# Refining a nanobody against a DUF3846 protein

The target is a DUF3846 domain-containing protein from Eubacteriales.

Target sequence: MNNNMMTVLLVQPGKYPVEITMEDTLQELQKQVGGTIEIVYPWPDRSVGLVCHDEGKLLGLPLNRALPEIGDAIAGNFLLCGLCDTEDGGSLCSLPPDQMAYMKQHFREPHFFIESAEGVGYFRVTPKVYDNLMGKPKKKPSREQGER

Starting nanobody, numbered sequentially along the chain: QVQLQESGGGLVQAGGSLRLSCAASGGINPDWIMGWFRQAPGKEREFVAASYGITGETYYADSVRGRFTISRDNAKNTVYLEMNSLKPEDTAVYYCAAMKYSKKGGNFFLKVLFWGQGTQVTVSS

Structure prediction before any mutation:
Amino acid sequence: MNNNMMTVLLVQPGKYPVEITMEDTLQELQKQVGGTIEIVYPWPDRSVGLVCHDEGKLLGLPLNRALPEIGDAIAGNFLLCGLCDTEDGGSLCSLPPDQMAYMKQHFREPHFFIESAEGVGYFRVTPKVYDNLMGKPKKKPSREQGER
Amino acid sequence: QVQLQESGGGLVQAGGSLRLSCAASGGINPDWIMGWFRQAPGKEREFVAASYGITGETYYADSVRGRFTISRDNAKNTVYLEMNSLKPEDTAVYYCAAMKYSKKGGNFFLKVLFWGQGTQVTVSS
């Protein structure tokens, strides 16, 4: 019996979003985001909760997606969950199919972040381009220590 | 002190072609990633294409892949964007940018060193 299972959208740095099924427990939420969680509500009219790490940027987790809706960016993995009413108040639940389809498209392309005098921005890339940019920092070859 | 100056914008019919140029007054460092961004009215500035001088690698947004080609002429300190099969949705101000890798907190970013002033491209149906 699969009590308390929910189907949600997982968004990871440099990857296309994926639909996953998980238990709706705090422990499983923390496992997916890699630590203590925070829930934000960037789209007040969609009944969608965004579950992310509450200190992801301070811990140096990779920047994932910009969220212009809240003027911020999310570091590390995040989940998009539905919001459901229960007898005890609201809770996280499965992302409805129409929201699942919308959010898959909305977050489809990874973001690669840029910094300028005008602030921090981003551009959309494929996972292949993201991996190339992240895996090739383009530093000059180091000189061998001790040659001189 | 480097200044980037775009040229080659204008009005073109759908299906047509344009070539944008970006001249760098102080030269182009091979370590730089030279790129093109665009901004349509009411939209965010978006990535179009980039070229890394050291490796020669090029990167494109999916919306332009196969239609646009970025290239560099280091002898002329100029970066080009050849735009083919243009569509009305390509209408925007196109900006040249010089960028470098930067590292913060274990993450690599592109840091924009210089922006150009922009050149208008208008694609009519």

All structures and binding effects here are computed estimates that only experiments could confirm.

## 1. E57D and F108I

In CDR2, E57 forms a salt bridge with target K136; in CDR3, F108 rests against target P137. With E57D and F108I, the design is predicted to bind better and becomes the incumbent. The shorter D57 loses the bridge, while I108 meets target M134, a hydrophobic pairing that may outweigh the loss.

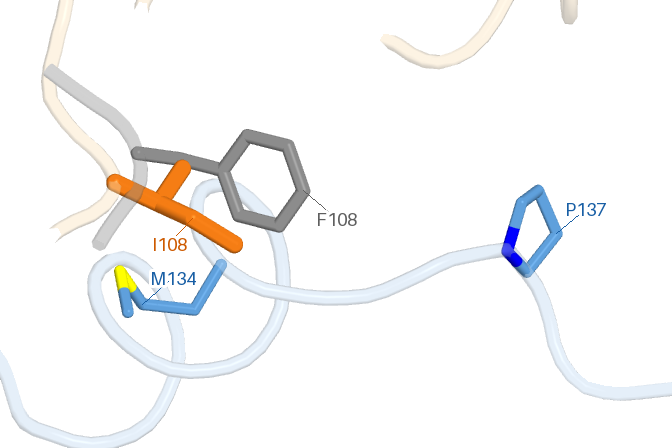
F108I near target M134 and P137, with the old side chain gray, the new one orange and target residues blue. Throughout, dashed lines are the polar contacts of just the one model drawn; only those that persist from model to model count as bonds in the text.

## 2. Y59G and K111M

Y59G removes a CDR2 ring lying against target N132 and L133, and K111M replaces a CDR3 lysine grazing target E115. The pair is predicted to be strongly deleterious. No reliable pose emerges, though losing the ring's cover over the target helix is a plausible cause.

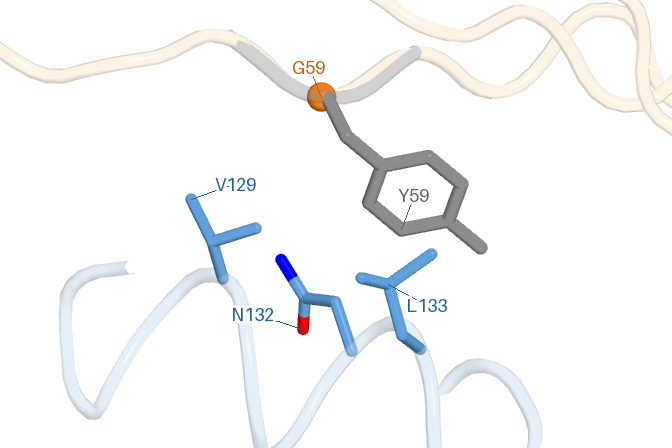
Y59G laid onto the earlier pose, beside target V129, N132 and L133.

## 3. D57Y, I108L and L110F

D57 has no lasting contact, and I108 touches target M134. CDR3's L110 nestles against target F112 and F123, its backbone hydrogen-bonded to target F113 and E115. The changes are expected to reduce affinity. Y57 reaches target K138, L108 keeps M134, and F110 adds target I114 and L133. These extra contacts do not explain the loss.

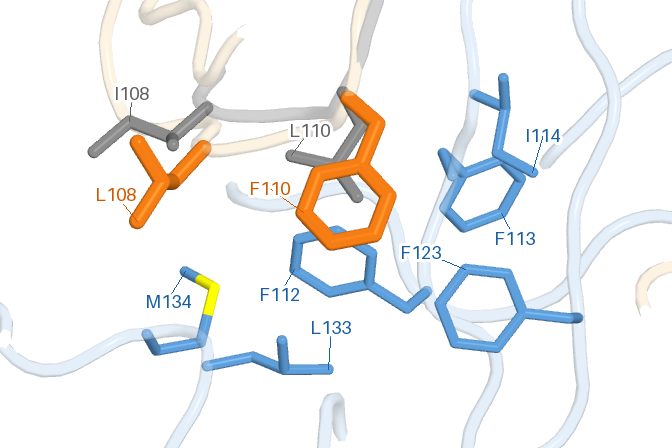
L110F and I108L with target F112, I114, F123, L133 and M134.

## 4. Y59H and V112I

Y59 leans on target N132 and L133. V112, in CDR3, touches target S116 and pairs its backbone with target E115. The design is predicted to bind far worse and cannot be placed with confidence. Histidine may cover the helix less well, or isoleucine may crowd the paired strands.

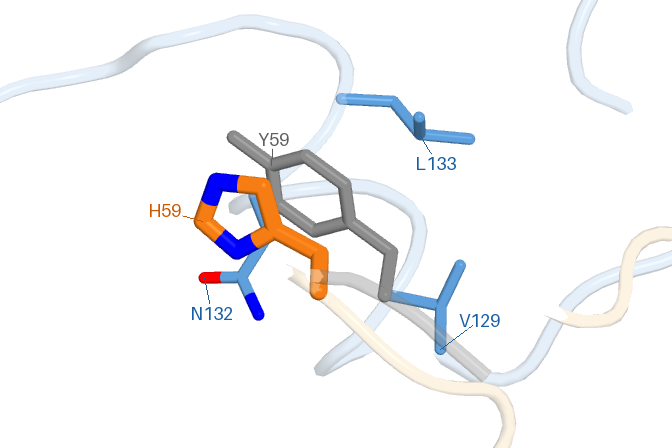
Y59H beside target V129, N132 and L133.

## 5. Y52D, G53E and K111R

CDR2's Y52 and G53 lack steady contacts, and K111 only brushes target E115. The changes are predicted to stabilize the complex and are carried forward. In a shifted pose, salt bridges join D52 to target K136 and R111 to target E115, while framework R45 reaches target E118. E53 stays free. Complementary charges probably contribute.

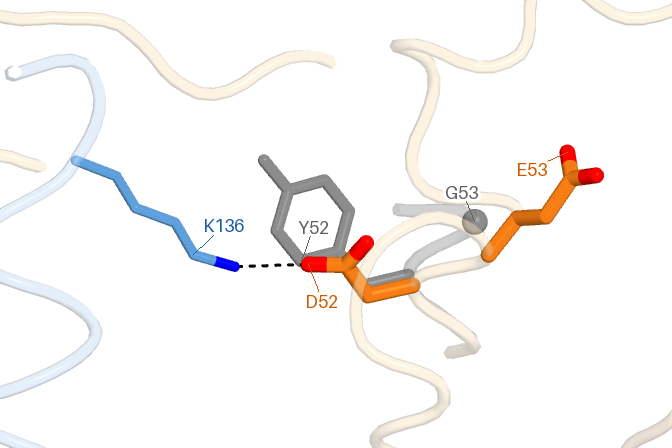
Y52D and G53E near target K136, with the old binder laid onto the new pose.

## 6. I54Y, Y59E and Y101E

CDR2's I54 skims target K140, and Y59 covers target F123, V129 and L133. CDR3's Y101 lies against target F112, L133 and K136, hydrogen-bonding to the last. The modelled interface deteriorates sharply. The pose moves: Y54 is unengaged, E59 touches target V129 and hydrogen-bonds to N132, and E101 makes only glancing contact. Carboxylates probably suit this largely hydrophobic surface poorly.

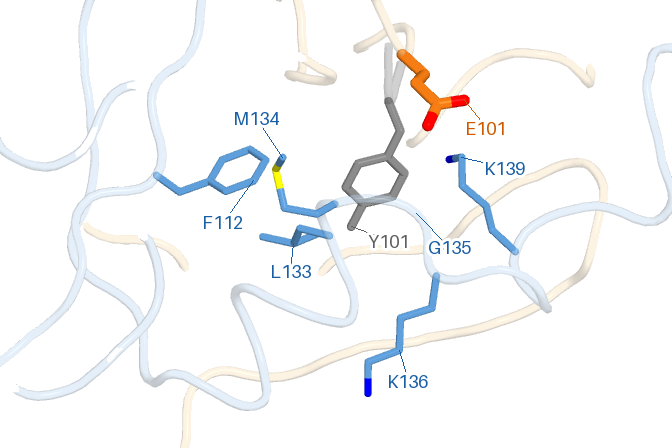
Y101E among target F112, L133, M134 and K136.

## 7. D52Y, I108F and F109M

D52 pairs with target K136, I108 touches target F112, M134, K136 and P137, and CDR3's F109 lies along target F113 and E115. This design is predicted to bind worse. As the pose shifts, M109 adds target L63, but F108 retains only M134 and the salt bridge disappears. Either loss could be responsible.

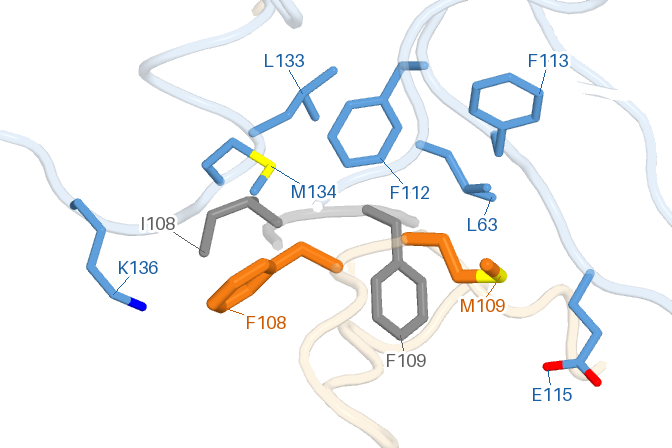
F109M and I108F with target L63, F113, E115 and M134.

## 8. D31W and V112Y

D31, in CDR1, forms a salt bridge with target K140, while V112 sits against target E115 and S116. The changes are predicted to destabilize the complex severely. With no dependable pose, the cause is uncertain: the lost charge may matter, or tyrosine may obstruct backbone pairing.

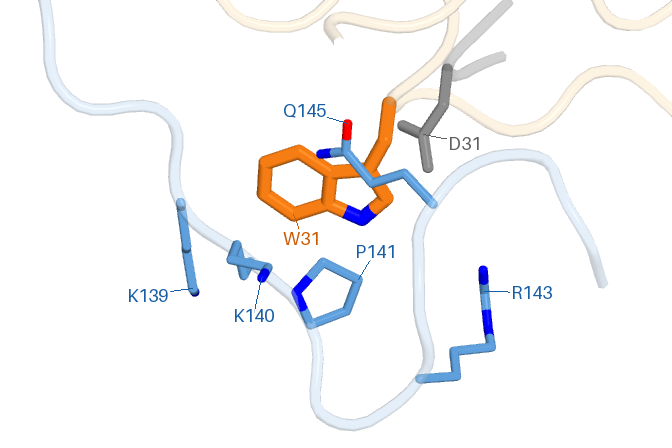
D31W near target K139, K140, P141 and R143.

## 9. I54W and I108L

I54 grazes target K140, and I108 contacts target F112, M134, K136 and P137. Together, the changes are expected to reduce affinity. W54 settles on target K140 and L108 on target M134 and K138, but the pose shifts and framework R45 and W115 leave target E118. A local gain may come at a cost elsewhere.

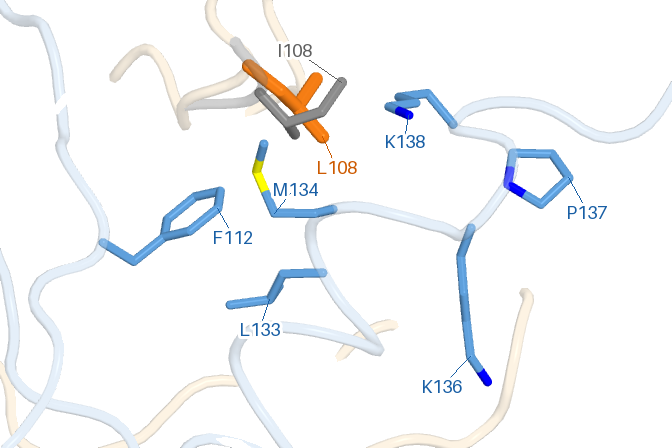
I108L among target F112, M134, K136, P137 and K138.

## 10. K104Y and V112N

Both CDR3 residues engage target E115, K104 by a salt bridge and V112 through its backbone; V112 also touches target S116. The pair is predicted to be highly deleterious, and no trustworthy pose results. Tyrosine lacks the charge, and asparagine favors strand geometry less than valine does, so either could contribute.

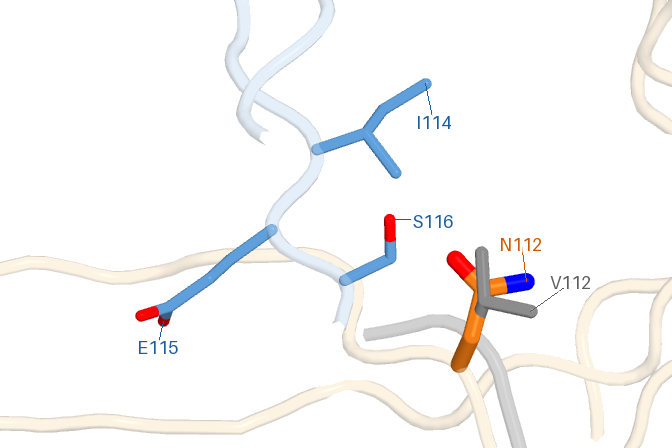
V112N beside target I114, E115 and S116.

## 11. D57E and Y101L

D57 has no steady partner, while Y101 contacts target F112 and L133 and hydrogen-bonds to K136. The modelled interface improves, giving a new incumbent. L101 keeps the same neighbors without the hydrogen bond, and the restored E57 brushes target V129. Framework D62 also escapes a like-charge approach to target E109. Hydrophobic fit at 101 may matter more than the hydroxyl.

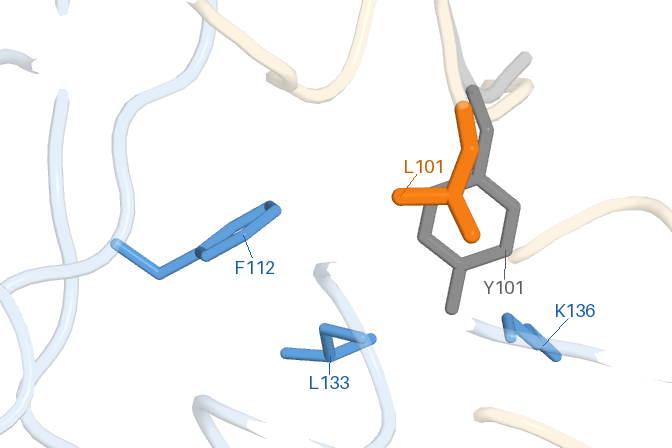
Y101L with target F112, L133 and K136.

## 12. Y59L, L110W and R111H

Y59 covers target F123, V125 and V129, L110 fits against target F112, I114 and F123, and R111 now only grazes target E115. The design is predicted to bind worse. In an altered pose, L59 meets target N132 and L133, and H111 target E115. W110 touches target F112 and L133 but loses the backbone bond to F113, suggesting that tryptophan is too bulky.

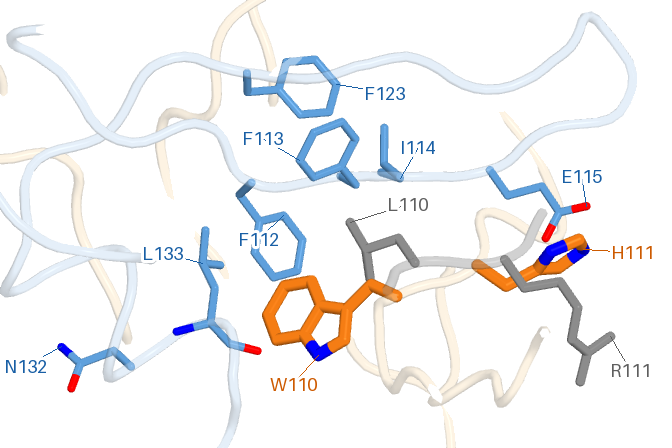
L110W and R111H with target F112, F113, E115 and L133.

## 13. I108F and F109Y

I108 rests on target M134, and F109 on target E115. The changes are predicted to be deleterious. Both contacts persist, and Y109 adds target F113, so the contacts offer no clear explanation.

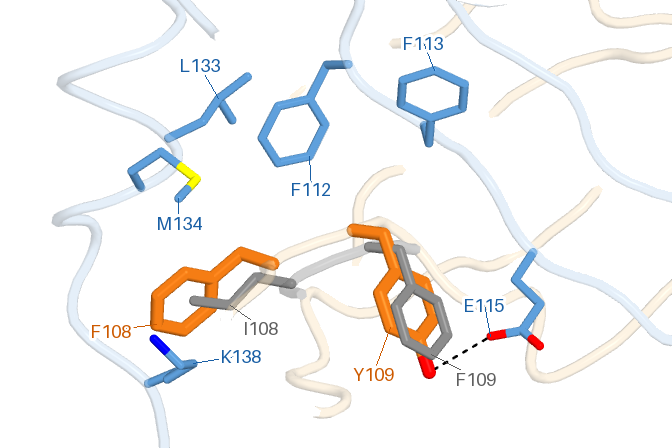
F109Y and I108F near target F113, E115 and M134.

## 14. I33Q, I54Q and G106F

These residues touch the target lightly: CDR1's I33 at L133, I54 at K139, and CDR3's G106 at G60 and P62. The modelled interface deteriorates. The glutamines remain peripheral. F106 lies on target P62 and bonds to the G60 backbone, but binder N107 loses its hydrogen bond to target L61. Replacing flexible glycine may distort the loop.

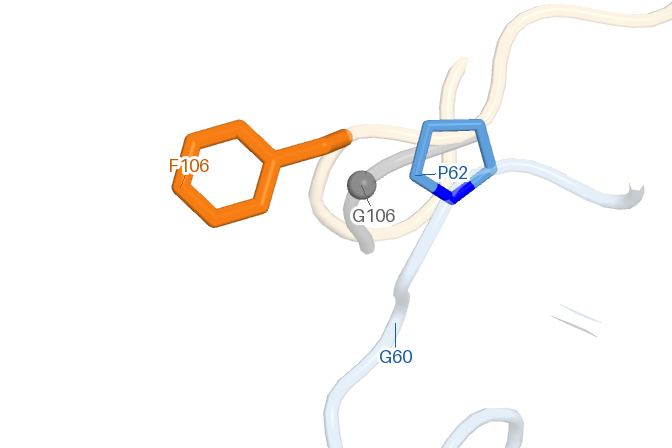
G106F beside target G60 and P62.

## 15. T55L, K103R and K104R

CDR2's T55 and CDR3's K103 have no lasting contacts, and K104 now just skims target E115. The changes are expected to enhance affinity, and this design becomes the incumbent. L55 lies against target N132 and L133, and binder E57 settles onto target V129. R103 grazes target M134, while R104 is free. Added packing on the helix is the likeliest reason, though no change is tested alone.

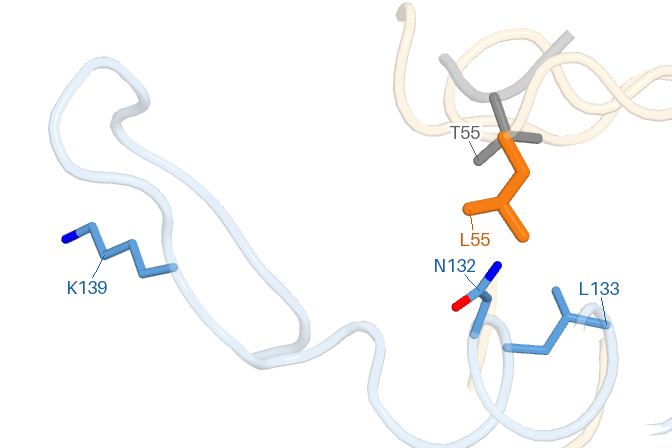
T55L with target N132, L133 and K139.

## 16. L101F, G106V and N107W

L101 contacts target F112, L133 and K136, and G106 brushes target G60, P62 and M134. CDR3's N107 touches target P62 and hydrogen-bonds to the backbone of L61 and L63. The changes are predicted to destabilize the complex. F101 keeps its neighbors, V106 meets target P62, and W107 lies against target K57 and L63. The L63 hydrogen bond is lost, so this loop may prefer a small polar partner.

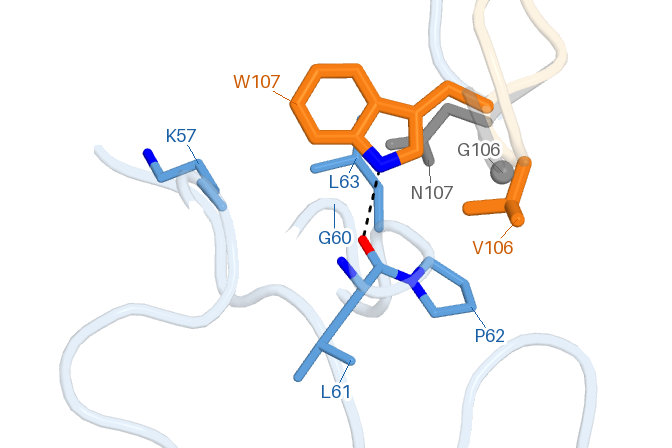
N107W and G106V with target K57, L61, P62 and L63.

## 17. D31S, G56D and S102V

None of D31 (CDR1), G56 (CDR2) and S102 (CDR3) steadily touches the target in the incumbent. The changes are predicted to be roughly neutral and are not kept. The new residues also stay unengaged, which probably explains the result, although binder R111 regains its salt bridge with target E115.

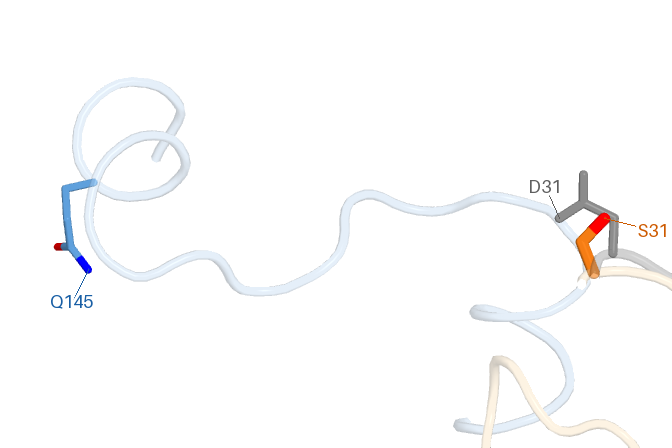
D31S with target Q145.

## 18. I54Q and L110N

I54 now rests on target K136, and L110 on target F112, I114 and F123. The design is predicted to bind worse, so the incumbent stands. Q54 loses contact. N110 keeps its backbone bonds but packs only against target I114, suggesting that strand pairing needs hydrophobic support.

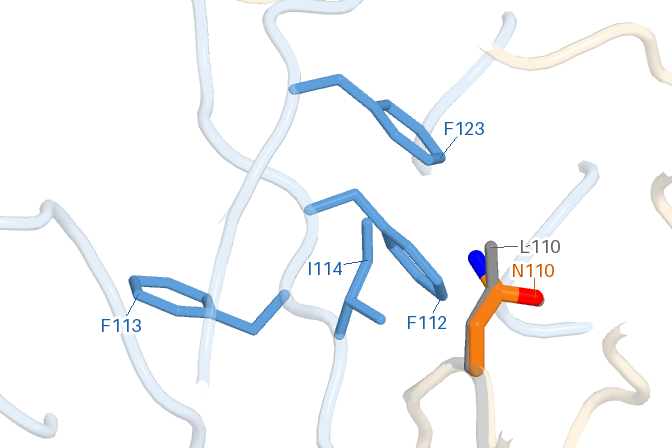
L110N among target F112, F113, I114 and F123.

## The final design and what the target wants

Design 15 is the best overall, carrying Y52D, G53E, T55L, Y101L, K103R, K104R, F108I and K111R. It is predicted to bind far better than the starting nanobody, with moderate confidence in the modelled interface.

Final sequence: QVQLQESGGGLVQAGGSLRLSCAASGGINPDWIMGWFRQAPGKEREFVAASDEILGETYYADSVRGRFTISRDNAKNTVYLEMNSLKPEDTAVYYCAAMKLSRRGGNIFLRVLFWGQGTQVTVSS

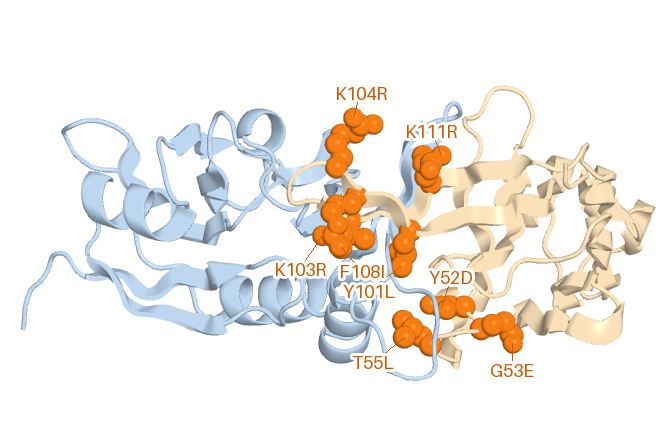
The final complex, with the target pale blue, the binder pale orange and side chains that differ from the start as orange spheres.

The predictions favor a CDR3 that pairs its backbone with target F113 and E115 through L110 and V112. Medium-sized aliphatic side chains suit the surrounding surface: L110 against target F112, I114 and F123, L101 against target F112 and L133, and I108 against target M134. Flexible G106 and polar N107 suit the target's G60–L63 loop.

In CDR2, they favor aromatic Y59 and hydrophobic L55 along the target helix, with acidic D52 facing target K136. Framework F37 and F47 cover target I114, and D62 pairs with target R124.

The predictions argue against replacing binder Y59 or V112, putting acids at 59 and 101, using aromatic or polar residues at 110, and adding bulk at 106–108. Because every design combines changes, these preferences for individual positions remain inferences.